Scientist: The target is the DNA/RNA-binding protein Alba: MSKEAKPREREQNSVFVGRRPTMNYVMATMMILNTGEDCTVKARGRAISHAVDVCEILRNRFLKGTEYKDIRLSTEQLEGENGQSNNVSSIEIVLAPPK

The starting minibinder is: DFKADLSDGNVDFPGSDDDGDMTFATAIKFYLVFLKMAIKVGKLLKKAIKDGSKDVPKIRRTYIRFSNNAAQALKEIYENHIAR

Structure prediction before any mutation:
């Protein structure tokens, strides 16, 4: 069972926030945190405010004691079909489960 | 451009009419999902105990967390959608 290859499982504890209902992402995040592992909530562009809502609703209402371990902001370049680069803001919010 | 999105009228994502409040249907869904997970993890816990697994403390904590989430959702259903 040689699974320590470079495409490691660290991305499996991530929730990528898009246009689905807020509570779907809250539930998915709780599924990860309940195992005792950190969860990284990710979003790009217009979905960033939704990701912040997910984390705040989860922390204040569903899993009180959840801590923000890290918040990372970056710019990602997405290359369009015409070869033009489009910059998009990206966020990664690392949540630690409550004790 | 973030402010423009907020003022665009497209800030409402599905299921976010009143941030932080749960509809009855959503509360039922949370209860059922977390109950199902608690049962599933409970079965894993029984097997881990029988096998003498080193993971018993971790699995037990996971079981307790899902059980508490289900109980909290049930309390939400009763207090905020039935008793009122």

All structures and binding effects discussed here are computed, not measured.

Is the F13Y variant predicted to be the better binder?

Colleague: No, it is predicted to be comparable. The binder's loop residue F13 rests against target H50. Tyrosine keeps that contact and adds a hydrogen bond to the same histidine. As the pose shifts, binder F30 reaches target M30, but binder R65 loses its hydrogen bond to the target's L33 backbone. The gains and loss may cancel, and the start remains the running best.

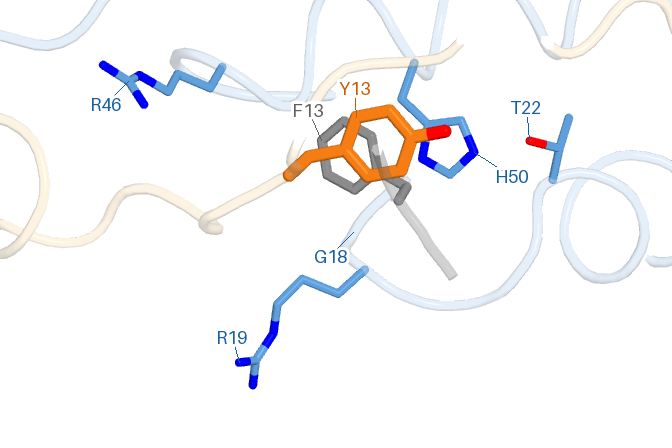
F13Y, with the old binder overlaid on the new pose, showing the old side chain in gray, the new in orange, and target G18, R19, T22, R46 and H50 in blue. Here and below, any dashes link polar atoms that lie close in one sampled model; some don't hold up in repeat predictions, and the text doesn't count them.

Scientist: Would F34H hurt how this binder sticks to the target?

Colleague: Yes, it's predicted to hurt badly. F34, in the binder's first helix, lies against target M27, M30 and M31. The variant cannot be placed reliably, so I can only infer that histidine's smaller, more polar ring suits these greasy methionines poorly. F34 stays.

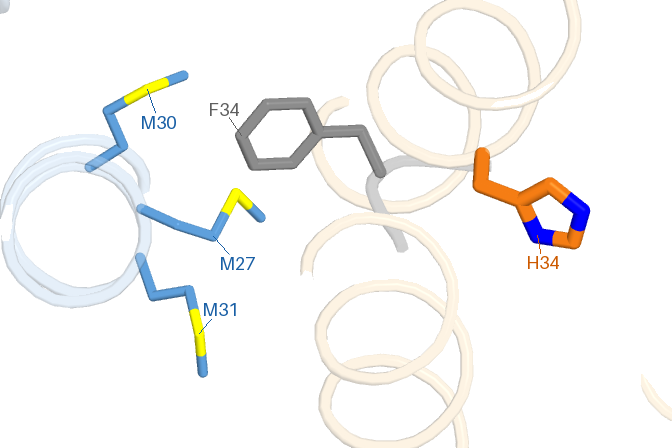
F34H beside target M27, M30 and M31.

Scientist: Are D21E, F66D and E76D together predicted to strengthen or weaken binding?

Colleague: They are predicted to weaken it greatly, so none is kept. Binder D21, in a loop, and E76, in the second helix, form salt bridges with target R61, while binder F66 covers target M31 and N34. The variant has no dependable pose. A charge beside methionine could be costly, as could altering the acids' reach, but this step cannot separate them.

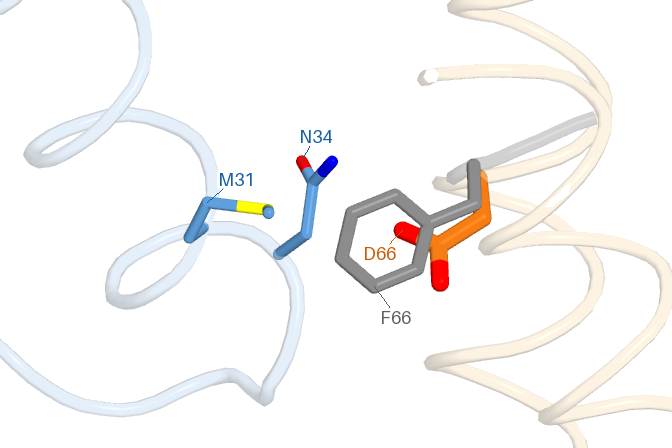
F66D, with the variant overlaid on the earlier pose, beside target M31 and N34.

Scientist: Help me understand the effect of F2T, F13S and N69V on recognition of the target.

Colleague: Predicted recognition suffers, and the running best stands. In the binder's second helix, valine keeps N69's contact with target M30 but cannot make its hydrogen bond to N34. Binder S13 gives up target H50 and only grazes R19, while position 2 has no steady contact either way. The shifted pose also breaks binder T62's bond to the target's N34 backbone. Any of these losses might contribute.

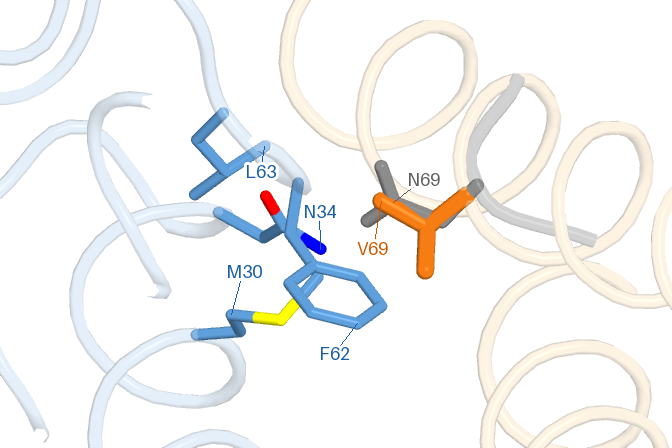
N69V with target M30, N34, F62 and L63.

Scientist: I'm worried D5H, F13L and F66Y might wreck binding. Should I be?

Colleague: Yes, binding is predicted to worsen sharply, so they are dropped. Binder Y66 still meets target M31 and N34, and even adds a hydrogen bond to the M31 backbone. However, binder L13 leaves target H50 and merely brushes R46, and binder R65 loses the target's L33 backbone. Binder position 5 stays uninvolved. Burying a hydroxyl may cost more than its bond repays, but the contacts don't readily explain so large a fall.

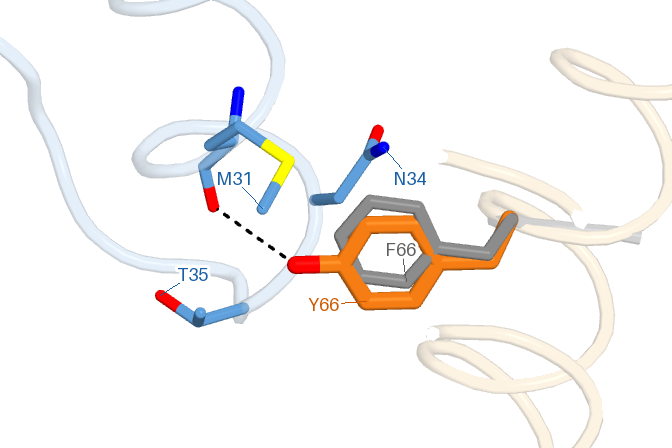
F66Y with target M31, N34 and T35.

Scientist: Were the binder to carry D21N, M22V and N69S, how would it fare?

Colleague: Likely better, and this becomes the running best. Binder N21 gives up the salt bridge to target R61, while neighbouring V22 touches target M23 and R61 as well as F62. Binder S69 leaves target M30 but, unlike valine, preserves the hydrogen bond to N34. The pose shifts, bringing binder R65 against target P97 and binder Q72 against target F62, at the cost of bonds to the target's L33 and N34 backbone. No single mutation can take the credit.

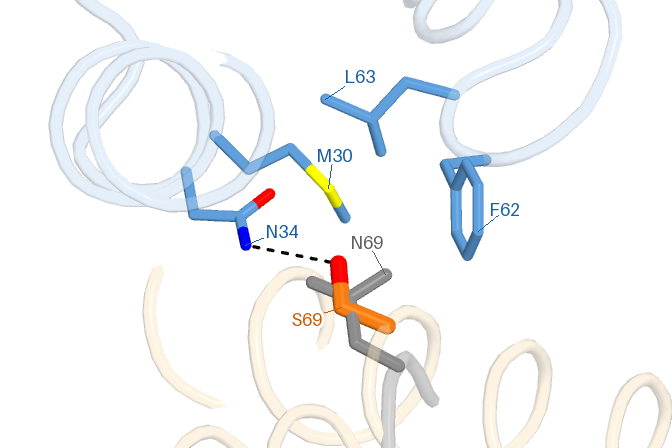
N69S with target M30, N34, F62 and L63.

Scientist: Is the variant with L6S, G9Y and F66Q predicted to be the better binder?

Colleague: No, it is predicted to be much worse and is set aside. Binder loop positions 6 and 9 have no steady contact before or after. Binder Q66 hydrogen-bonds to target N34 but loses the ring's contact with M31. Binder V22 also slips off target R61, and binder R65 off target P97. This suggests a polar bond is a poor substitute for covering M31, though the loop mutations may contribute.

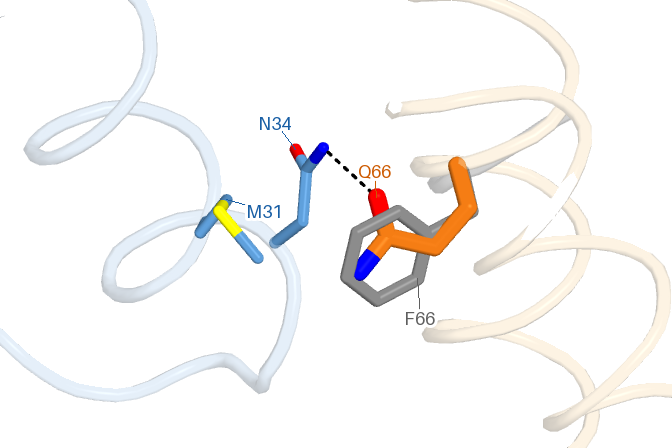
F66Q with target M31 and N34.

Scientist: Would D19N, V22M and R61E hurt how the binder sticks?

Colleague: No, they are predicted to help, and all carry forward. Binder N19 gains a backbone hydrogen bond to target R61. Methionine returns at binder position 22, touching target M23 and F62 but not R61. The binder's own residue 61, in the second helix, has no steady contact with either charge. Elsewhere, binder E76 gains target F62, while binder T26 and F30 lose target M23 and V26, respectively. The new loop bond may help, but its effect isn't isolated.

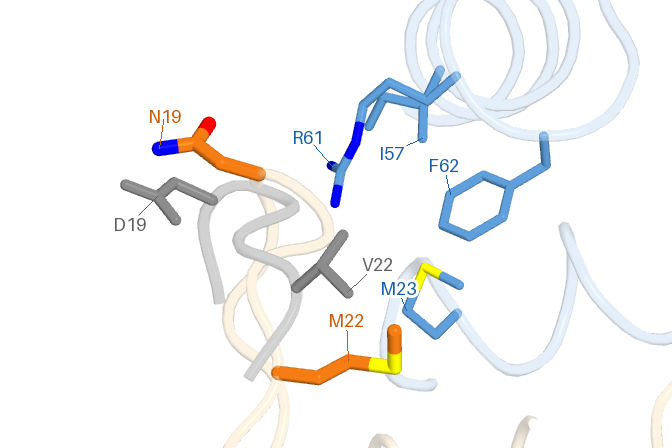
V22M and D19N with target M23, I57, R61 and F62.

Scientist: Are S7E, F13A and D18I predicted to strengthen or weaken binding?

Colleague: They are predicted to weaken it and aren't kept. In the running best, binder F13 now nestles against target M23, N24 and M27, with a backbone hydrogen bond to N24. Alanine loses all of that. Binder E7 loses target I32, and binder I18 trades a backbone bond to target T22 for contact with D53. The loop seems to lose several footholds at once.

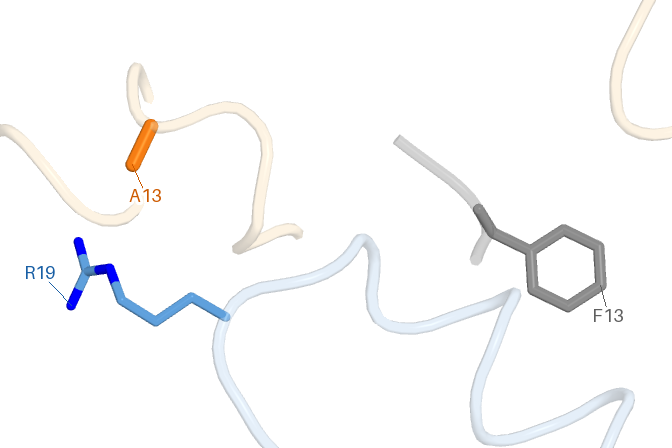
F13A, with the old binder overlaid on the new pose, near target R19.

Scientist: What does F30D do to recognition of the target?

Colleague: Predicted recognition suffers severely. F30, in the binder's first helix, sits among target M23, M27 and F62. With aspartate, the binder adopts a different pose, keeping F62 and forming a salt bridge with target R61, but leaving both methionines. The charge pair apparently cannot replace the ring's hydrophobic contacts, so F30 stays.

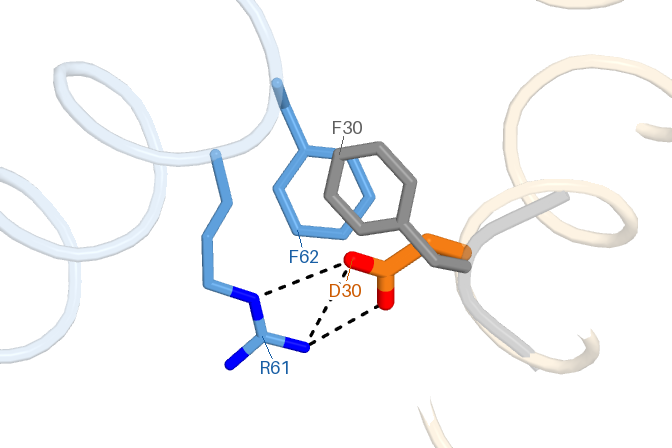
F30D, with the old binder overlaid on the new pose, beside target R61 and F62.

Scientist: Should I worry that G20V, T62N and R65G might wreck binding?

Colleague: Yes, predicted binding is far worse, so they are discarded. Binder G20 makes a backbone hydrogen bond to target R61. In the second helix, binder T62 only skims target N34 and T35, while binder R65 leans on N34 and bonds to the target's P98 backbone. No trustworthy pose emerges for the variant. Glycine removes arginine's reach and may loosen the helix, while valine may strain the loop.

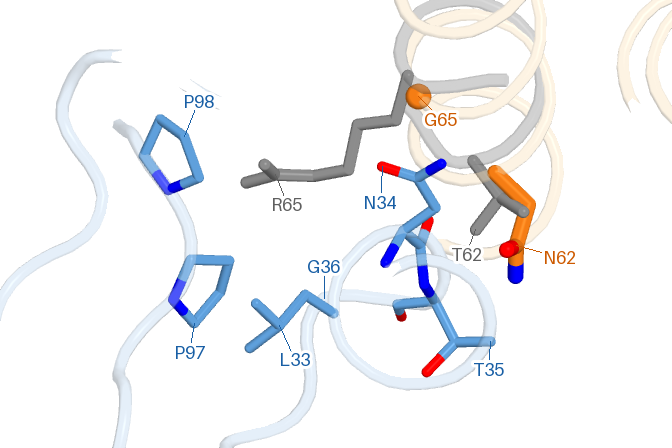
R65G and T62N, with the variant overlaid on the earlier pose, beside target L33, N34, T35, G36, P97 and P98.

Scientist: With L6A, N10E and F30I, how would the binder fare against the running best?

Colleague: Likely far worse, so the running best holds. Binder I30 retains target M27 but loses M23 and F62. Binder A6 loses target M31, and position 10 stays out of steady contact. In the shifted pose, binder N19 and G20 release target R61, and binder M22 leaves F62. Alongside F30D, this suggests position 30 needs the ring's breadth as well as its hydrophobicity, though L6A may share the blame.

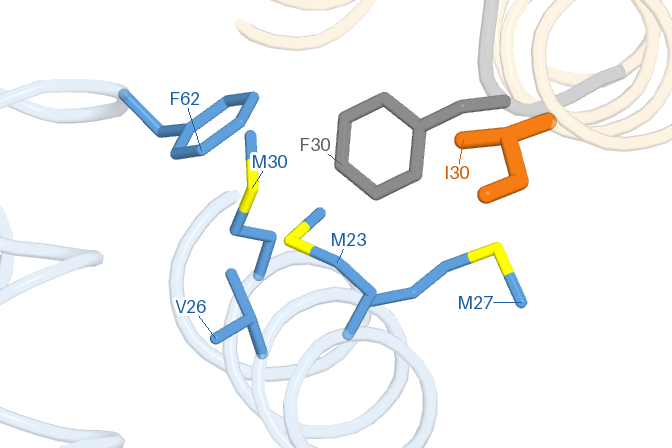
F30I with target M23, V26, M27, M30 and F62.

Scientist: Do D12A, V33L and S67V make a better predicted binder?

Colleague: No, the prediction is much worse, and none is retained. In the binder's first helix, the larger L33 keeps target M27 and adds M31. But binder A12 cannot make aspartate's hydrogen bond to target N24, and the shifted pose costs binder N19 its bond to target R61. Binder position 67 has no steady contact either way. Lost loop bonds or crowding by leucine could be responsible.

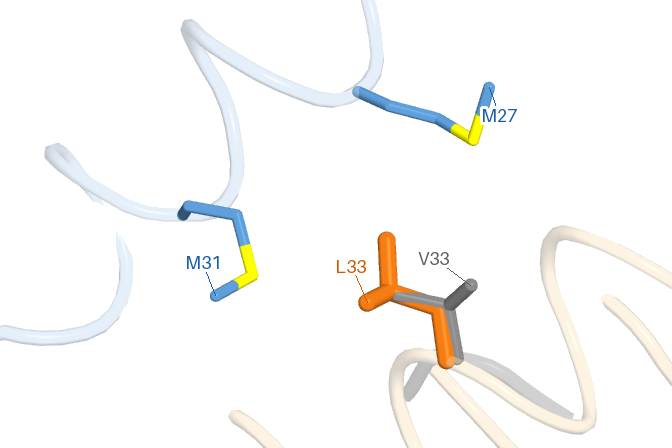
V33L with target M27 and M31.

Scientist: Would G20W hurt the binder's hold on the target?

Colleague: Yes, it's predicted to hurt, so G20 stays. Tryptophan keeps the backbone bond to target R61 and spreads across E56, I57 and R61. The binder's loop gains contacts with target R46, H50 and D53, yet binder N19 loses its bond to R61. Perhaps glycine's flexibility permits a loop shape worth more than the added surface.

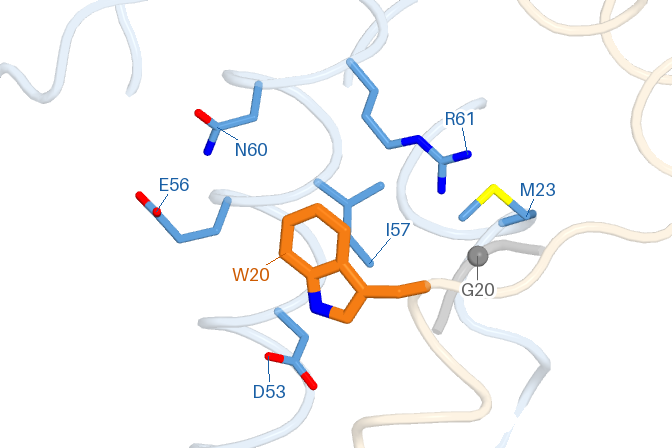
G20W with target M23, D53, E56, I57, N60 and R61.

Scientist: Is F13W predicted to strengthen or weaken binding?

Colleague: It is predicted to weaken it, so F13 stays. The pose shifts, and the larger ring lies against target R19 and H50 instead of M23, N24 and M27. Tyrosine is tolerated in the starting design, where this residue already sits by H50, but the newer site seems to fit phenylalanine better than tryptophan.

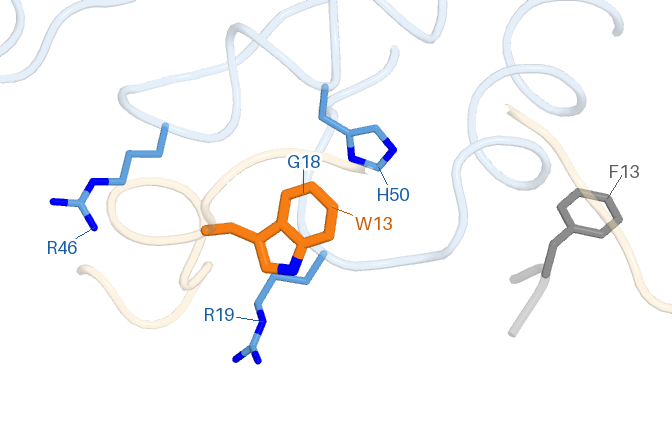
F13W, with the old binder overlaid on the new pose, beside target G18, R19, R46 and H50.

Scientist: How does A4L affect recognition of the target?

Colleague: Predicted recognition improves, making this the running best. Neither alanine nor leucine at this binder loop position touches the target steadily. Nearby binder L6, however, gains contacts with target I32 and T35. The benefit is presumably indirect, perhaps through settling the loop against the target's helix.

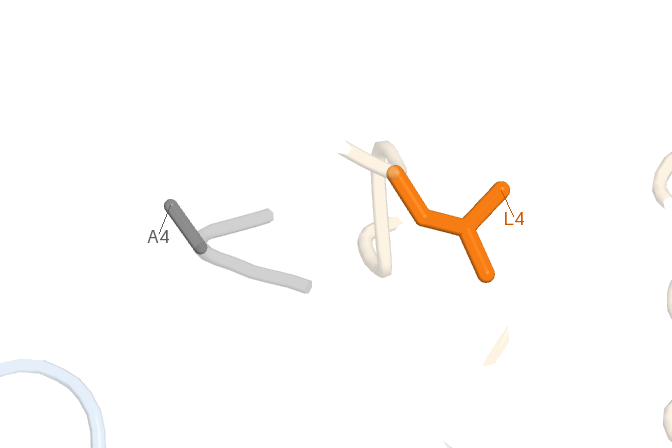
A4L, with the old binder overlaid on the new pose and no target residue close enough to draw.

Scientist: Which design ranks best overall?

Colleague: The one carrying A4L, D19N, D21N, R61E and N69S. Its predicted binding is far better than the start's, and its interface is modelled with confidence.

Its sequence is: DFKLDLSDGNVDFPGSDDNGNMTFATAIKFYLVFLKMAIKVGKLLKKAIKDGSKDVPKIRETYIRFSNSAAQALKEIYENHIAR

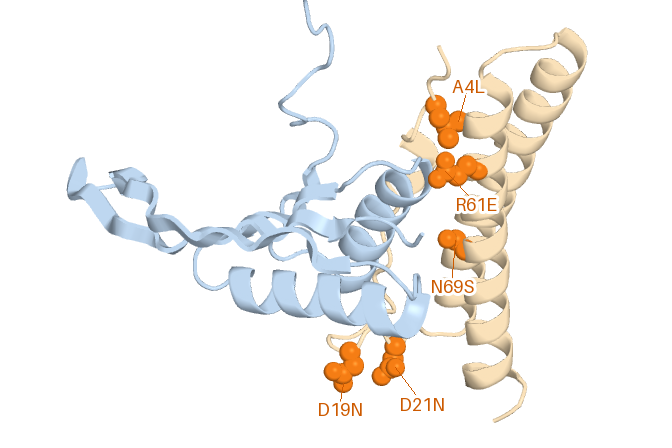
The whole final complex, with the target pale blue, the binder pale orange, and side chains that differ from the start as orange spheres.

Scientist: What does this target want from a binder?

Colleague: The predictions favor hydrophobic cover for target M23, M27, M30, M31 and F62. Phenylalanines at binder positions 13, 30, 34 and 66 supply much of it, supported by L6, M22, V33 and M37. The evidence is most direct for F30, F34 and F13, where single mutations lower predicted binding.

Around that patch, they favor polar anchors: binder D12 to target N24, binder S69 to target N34, and binder R65 to the target's P98 backbone. Target R61 is held by the binder's N19 and G20 backbone, Q72 and acidic E76.

They disfavor polar or charged replacements for the helical phenylalanines, a bulkier residue at binder position 20, and new contacts that come at the expense of these anchors.